How can a binder grip a protein surface where hydrophobic side chains lie among charged and polar ones? Burying the first kind is favorable, but burying the second costs hydration that new partners must repay. Here that problem is posed by strands and loops of a bacterial rhodanese-related sulfurtransferase, and the binder is a nanobody. Every structure and binding outcome described here is computed, not measured.

Target sequence: MELNTLAWLQTWYSSRCDGTWEHSHGVKIDALDNSGWLVTVDVDDSLHSRTLSEERDDQDWINCKVVDNQFVGAGGPGNLVEVLSIFRSWLTES

Starting nanobody: EVQLVESGGGLVQPGGSLRLSCAASGGTFRRFTIGWFRQAPGKEREFVAAILVAVDLTAYADSVKGRFTISADNSKNTAYLQMNSLKPEDTAVYYCAKKRGGVWDDWGQGTLVTVSS

Computed backbone of the complex, before any changes:
Amino acid sequence: MELNTLAWLQTWYSSRCDGTWEHSHGVKIDALDNSGWLVTVDVDDSLHSRTLSEERDDQDWINCKVVDNQFVGAGGPGNLVEVLSIFRSWLTES
Amino acid sequence: EVQLVESGGGLVQPGGSLRLSCAASGGTFRRFTIGWFRQAPGKEREFVAAILVAVDLTAYADSVKGRFTISADNSKNTAYLQMNSLKPEDTAVYYCAKKRGGVWDDWGQGTLVTVSS
């Protein structure tokens, strides 16, 4: 069964929990002060450094990157699912 | 309530450098979009640079690109404006501000930068 992005994120996190990893790795979804979303996910060195930035409108934009073993994605008010989908894509890339 | 305090202004010769600081209190700094603006005597306030702190997403006015750099240090709740290759036309009172809902509505009181021989 194909998982929607939120169900996938839950499954991914659960699969990483081994009694040790989750004590130093987290997932954070927060709101920006200027309308938008901020997603921060601690990752190991399984993701290499990269950046994706698209500004389509002042309320329709994303900026995602991997730096210092962390995925950091921001987007406009309607771009939360898009940011999470980019994280999923980068993590499951083949 | 978010409060912003600028510092680091002063007198400098053409070609010189200054670093301005914008110290923030209140709120969650990582969530902020901080901008720098300047106002020269007899002129309207103009945009200089902005940063979305969490992702270091920056924007600059054309007149300062390549000379000014905006940055932020989340551990100190402070944004910076590094100004290099200063010109007399950079003389102004510099203000920092925080963006909310598409508008810049939390302003500091300003710090004066004078570029003169």

Residues are numbered sequentially along each chain, without an antibody numbering scheme. Mutations always belong to the binder, and each variant is made from and compared with the incumbent, the best design so far.

What does Arg30Trp/Arg100Pro, in CDR1 and CDR3, do to the starting design?

Result: Predicted affinity is far lower. Originally, Arg30 grazes the target's Leu38, Gln70 and Val72, and Arg100 its Asp33 and Asn34. The variant cannot be placed reliably on the target. Tryptophan's bulk or proline's backbone constraint could be responsible, but the pair cannot be separated.

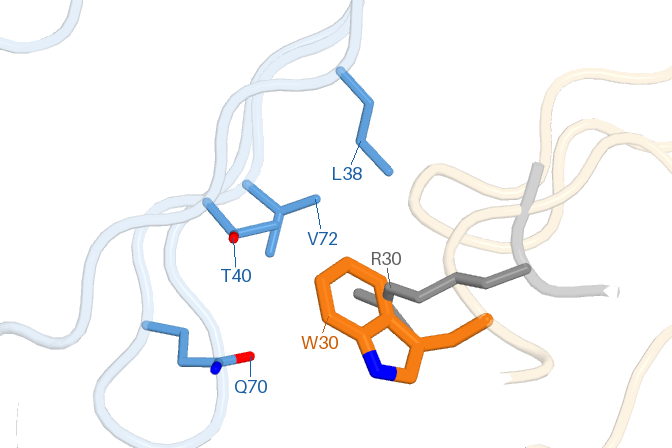
Arg30Trp is shown near Leu38, Thr40, Gln70 and Val72, with the old side chain gray, the new one orange and target residues blue. Here and below, any dashes link polar atoms that lie close in one sampled model; the description keeps to bonds found in a majority of the models.

How does Thr28Ile/Arg30Ile, both in CDR1, fare?

Result: Predicted binding is essentially unchanged. Position 28 makes no lasting contact as either residue. Ile30 settles against the target's Leu38, a chemically sensible pairing, but the variant gains nothing overall.

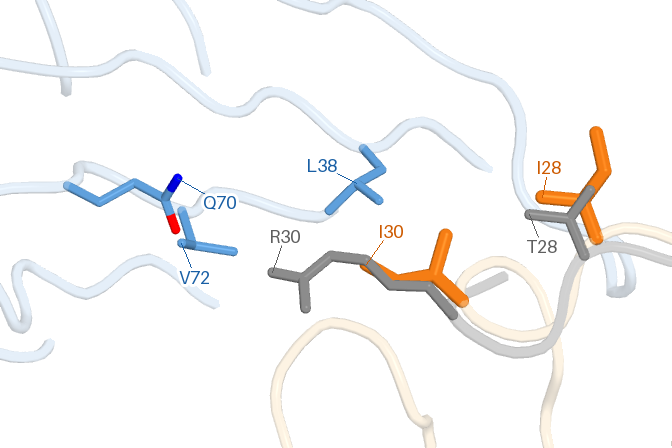
Thr28Ile/Arg30Ile is shown with the target's Leu38, Gln70 and Val72.

What follows from Arg31Lys in CDR1?

Result: The modelled interface holds steady. Arg31 packs against the target's Ala31 and Leu32, hydrogen-bonds to the Ala31 backbone and forms a salt bridge with Asp33. Lysine keeps only the backbone-to-backbone hydrogen bond with Asp33, so those side-chain contacts appear dispensable.

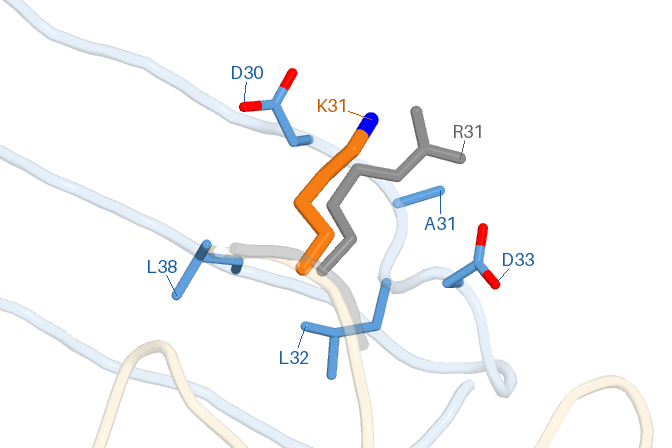
Arg31Lys is shown with target residues Asp30 to Asp33 and Leu38.

What is the effect of Gly101Ala in CDR3?

Result: Predicted affinity stays level. Alanine retains glycine's backbone hydrogen bond to the target's Asn34, so a methyl group seems to fit. Elsewhere, the binder's Arg30 comes to rest on the target's Leu38.

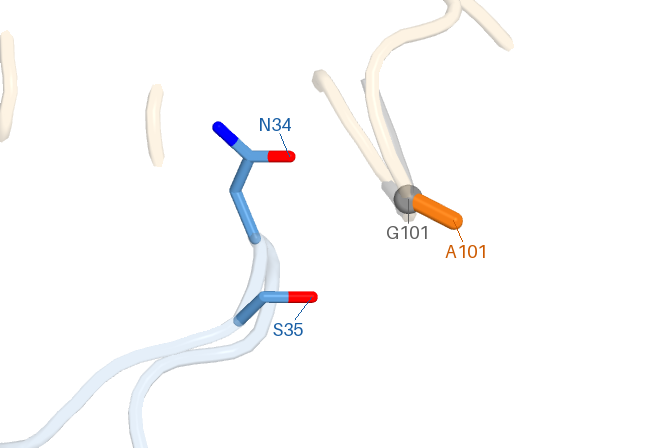
Gly101Ala is shown with the target's Asn34 and Ser35.

What happens with Lys99Ser/Arg100Lys in CDR3?

Result: This variant is predicted to bind far more weakly. Lys99 lies against the target's Asn34 in the incumbent, with Arg100 only skimming that loop; afterward, no dependable binding geometry emerges. Losing the long side chain at 99 is a plausible cause, though it is not isolated.

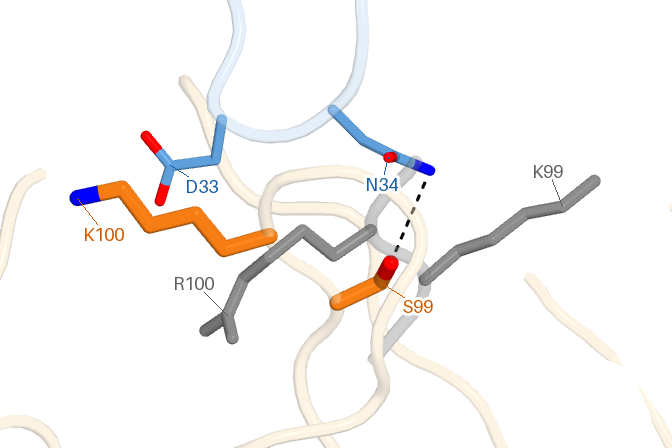
Lys99Ser/Arg100Lys is shown with the target's Asp33 and Asn34.

How does Arg31His compare?

Result: There is no appreciable change in predicted affinity. Histidine gives up the salt bridge to the target's Asp33, keeps the hydrogen bonds to the Ala31 and Asp33 backbones, and packs against Asp30. A full positive charge therefore seems optional here.

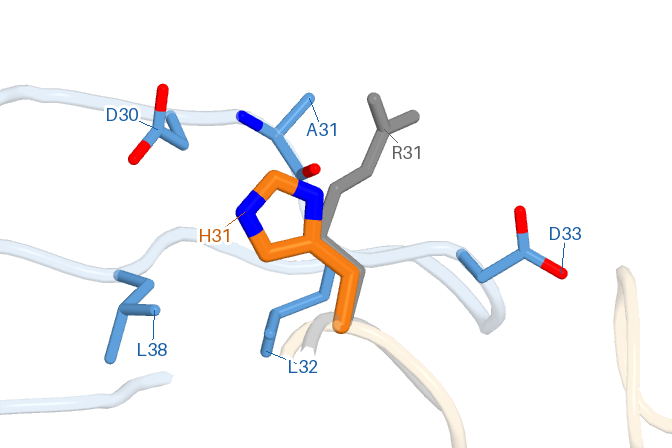
Arg31His is shown with target residues Asp30 to Asp33 and Leu38.

What does Asp56Ala do in CDR2?

Result: The modelled interface neither improves nor deteriorates. Both residues only brush the target's Lys65, so the carboxylate probably contributes little in this arrangement. The binder's Arg30 picks up a hydrogen bond to the target's Thr40.

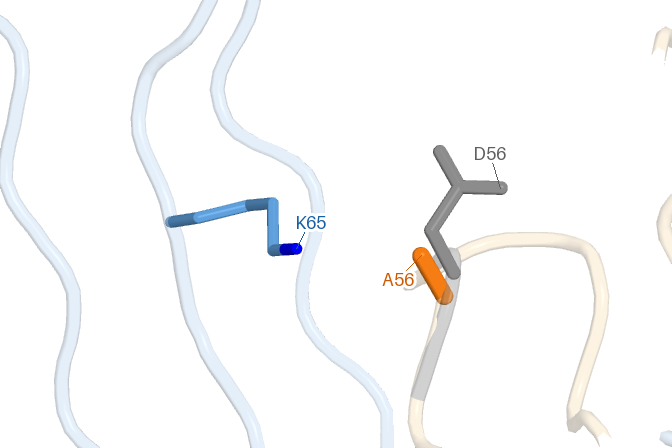
Asp56Ala is shown with the target's Lys65.

What about Leu57Arg, next along CDR2?

Result: The variant is predicted to bind more tightly and becomes the incumbent. Leucine scarcely reaches the target's Asn63, whereas arginine forms a salt bridge with Glu55 and lies against Trp61. A long, positively charged side chain suits an acid beside an aromatic ring, which probably explains the gain. Meanwhile, the binder's Arg30 gains a hydrogen bond to Thr40, and its Val55 loses a backbone hydrogen bond to Lys65.

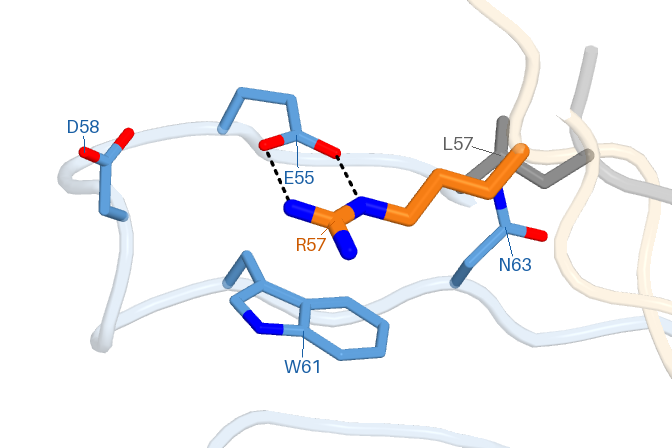
Leu57Arg is shown with the target's Glu55, Asp58, Trp61 and Asn63.

With Arg57 in place, how does Lys98Thr/Arg100Leu in CDR3 fare?

Result: The modelled interface deteriorates severely. Lys98 forms a salt bridge with the target's Asp33 in the incumbent, while Arg100 is peripheral; the variant finds no trustworthy position. Short, neutral threonine cannot replace that charge pair, although Leu100 may share the blame.

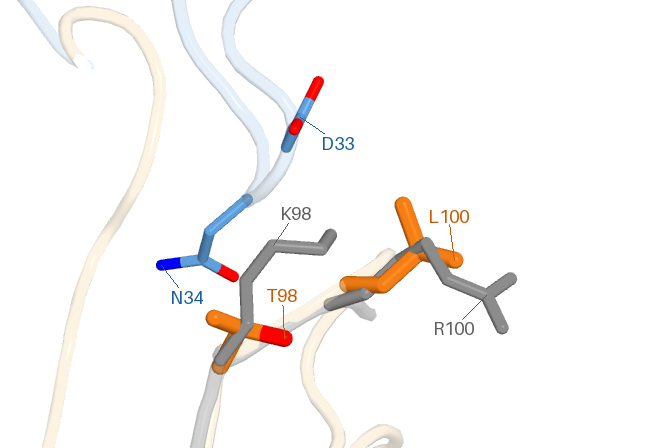
Lys98Thr/Arg100Leu is shown with the target's Asp33 and Asn34.

What comes of Phe32Met/Arg57Tyr, in CDR1 and CDR2?

Result: Predicted affinity is lower. Met32 hardly meets the target's Asp33, against which phenylalanine packs. Tyr57 trades the Glu55 salt bridge and Trp61 contact for packing against Ser53 and Asn63. The binder's Val55 regains its bond to Lys65 but leaves Ala74. The lost charge pair is a likely factor, but either mutation could contribute.

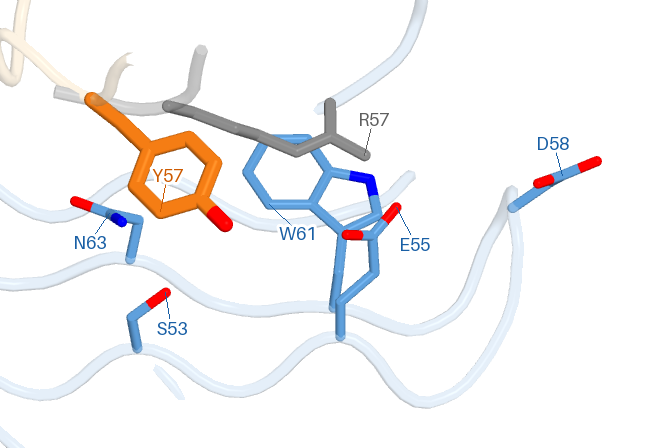
Arg57Tyr is shown with the target's Ser53, Glu55, Asp58, Trp61 and Asn63.

What does Arg100Ser do alone?

Result: Predicted binding is about as strong as before. Serine, like arginine, sits at the fringe of the target's Asp33 and Asn34, suggesting that neither length nor charge is needed here.

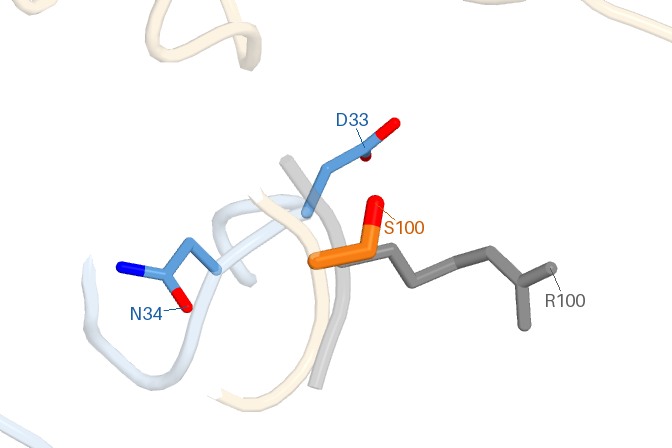
Arg100Ser is shown with the target's Asp33 and Asn34.

And Arg100His?

Result: Predicted affinity again holds level, with the same glancing contacts. This tolerance casts suspicion on the partner mutations in the earlier pairs, though proline, lysine and leucine at 100 remain untested alone.

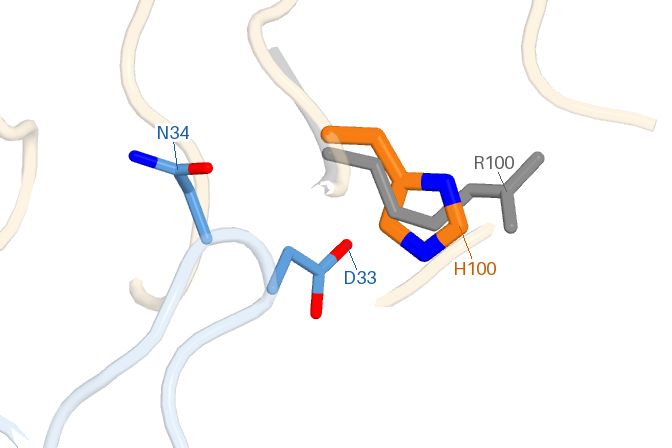
Arg100His is shown with the target's Asp33 and Asn34.

What is the consequence of Ala54Asn in CDR2?

Result: Binding is predicted to be much weaker. Alanine's methyl group rests on the target's Leu38, and with asparagine no credible complex forms in the model. A larger, polar amide probably fits poorly against this hydrophobic spot.

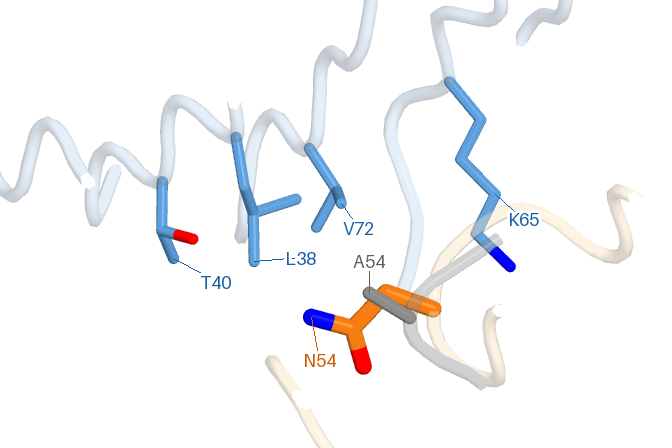
Ala54Asn is shown with the target's Leu38, Thr40, Lys65 and Val72.

How does Arg31Glu fare?

Result: The variant is predicted to bind more weakly. In the incumbent, Arg31 packs against the target's Asp30 and keeps its backbone bond to Asp33. Glutamate brings a negative charge close to Asp30, and repulsion would explain why it fares worse than lysine or histidine. Nearby contacts shift too: the binder's Arg30, Phe32 and Gly101 lose their holds on Thr40, Asp33 and Asn34, respectively, while Arg100 and Gly101 engage Asp33.

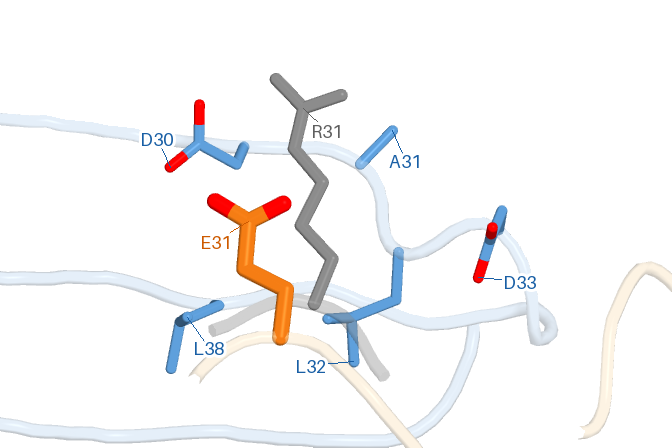
Arg31Glu is shown with target residues Asp30 to Asp33 and Leu38.

What does Arg30Met do?

Result: The modelled interface improves, making this variant the incumbent. Arg30 packs against the target's Leu38 and hydrogen-bonds to Thr40, while methionine only lightly touches these residues, Leu32 and Val72. The contacts do not explain the gain. A flexible, uncharged side chain may suit this largely hydrophobic patch, but hydrophobicity alone seems insufficient, given the earlier isoleucine and tryptophan variants.

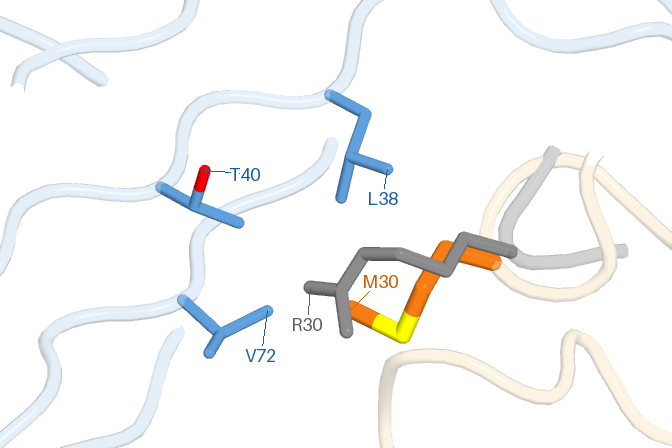
Arg30Met is shown with the target's Leu38, Thr40 and Val72.

With Met30 carried forward, what follows from Val55Pro/Gly102Arg, in CDR2 and CDR3?

Result: Predicted affinity drops sharply. In the incumbent, Val55 packs against the target's Asn63 and Ala74, and the Gly102 backbone hydrogen-bonds to Asn34. The variant has no reliable placement. Proline could distort one loop, or arginine could crowd the other.

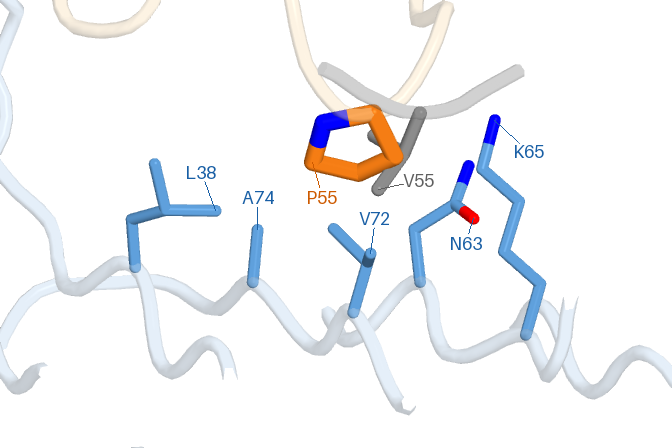
Val55Pro is shown with the target's Leu38, Asn63, Lys65, Val72 and Ala74.

What is the effect of Leu52Val/Arg100Ser, in CDR2 and CDR3?

Result: Predicted affinity is higher, and both mutations are kept. Val52 preserves leucine's packing against the target's Leu32 and Trp61, and Ser100 stays peripheral. The binder's Asp56 gains a backbone hydrogen bond to Asn63 and a salt bridge with Lys65, and Arg57 now packs against Asn63, while Phe32 loses its packing against Asp33. Arg100Ser alone makes no difference to an earlier incumbent, which suggests, without proving it, that the smaller valine lets CDR2 sit closer.

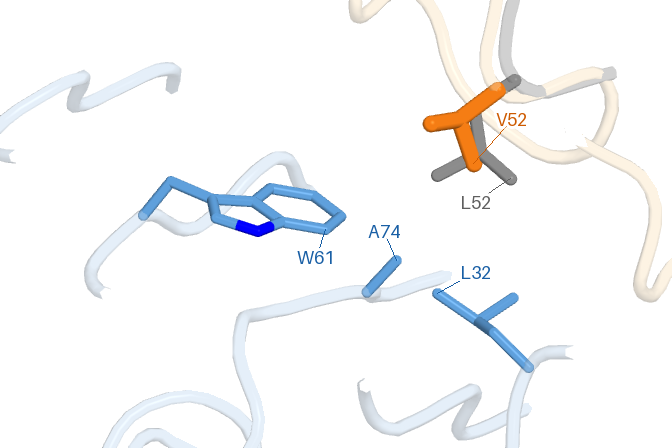
Leu52Val is shown with the target's Leu32, Trp61 and Ala74.

This last variant is the best overall, carrying Arg30Met/Leu52Val/Leu57Arg/Arg100Ser. It is predicted to bind far more tightly than the starting design, with a confidently modelled interface.

Final nanobody: EVQLVESGGGLVQPGGSLRLSCAASGGTFMRFTIGWFRQAPGKEREFVAAIVVAVDRTAYADSVKGRFTISADNSKNTAYLQMNSLKPEDTAVYYCAKKSGGVWDDWGQGTLVTVSS

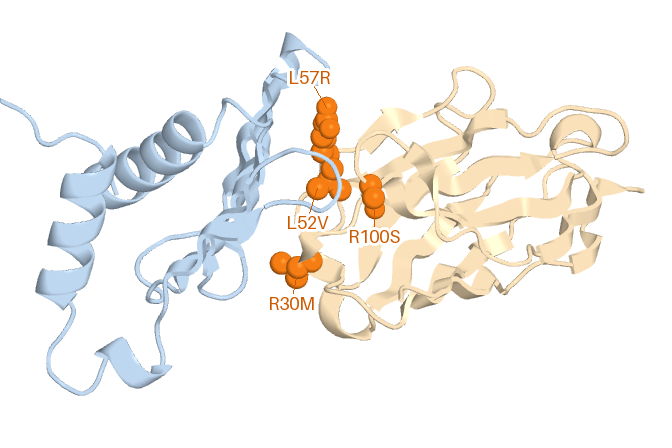
The final complex is shown with the target pale blue, the binder pale orange and the side chains that differ from the start as orange spheres.

What, then, does this target want from a binder? Along its strands, the predictions favor compact hydrophobic side chains in CDR2: Val52 against the target's Leu32 and Trp61, Ala54 against Leu38, and Val55 against Asn63, Val72, Gly73 and Ala74. Complementary charges border this patch, with the binder's Arg57 pairing with Glu55 beside Trp61, and its Asp56, dispensable earlier, reaching Lys65. Methionine is preferred to arginine at binder position 30.

At the target's Asp33 and Asn34 loop, the favored designs keep Lys98 for a salt bridge, Lys99 for packing, and backbone hydrogen bonds from positions 31, 101 and 102. Binder position 31 accepts arginine, lysine or histidine, position 101 glycine or alanine, and position 100 arginine, serine or histidine.

The predictions argue against an acid at 31 and a larger polar residue at 54. They also counsel caution with tryptophan at 30, methionine at 32, proline at 55 or 100, tyrosine at 57, arginine at 102 and shortened lysines at 98 or 99, although that evidence comes only from paired mutations.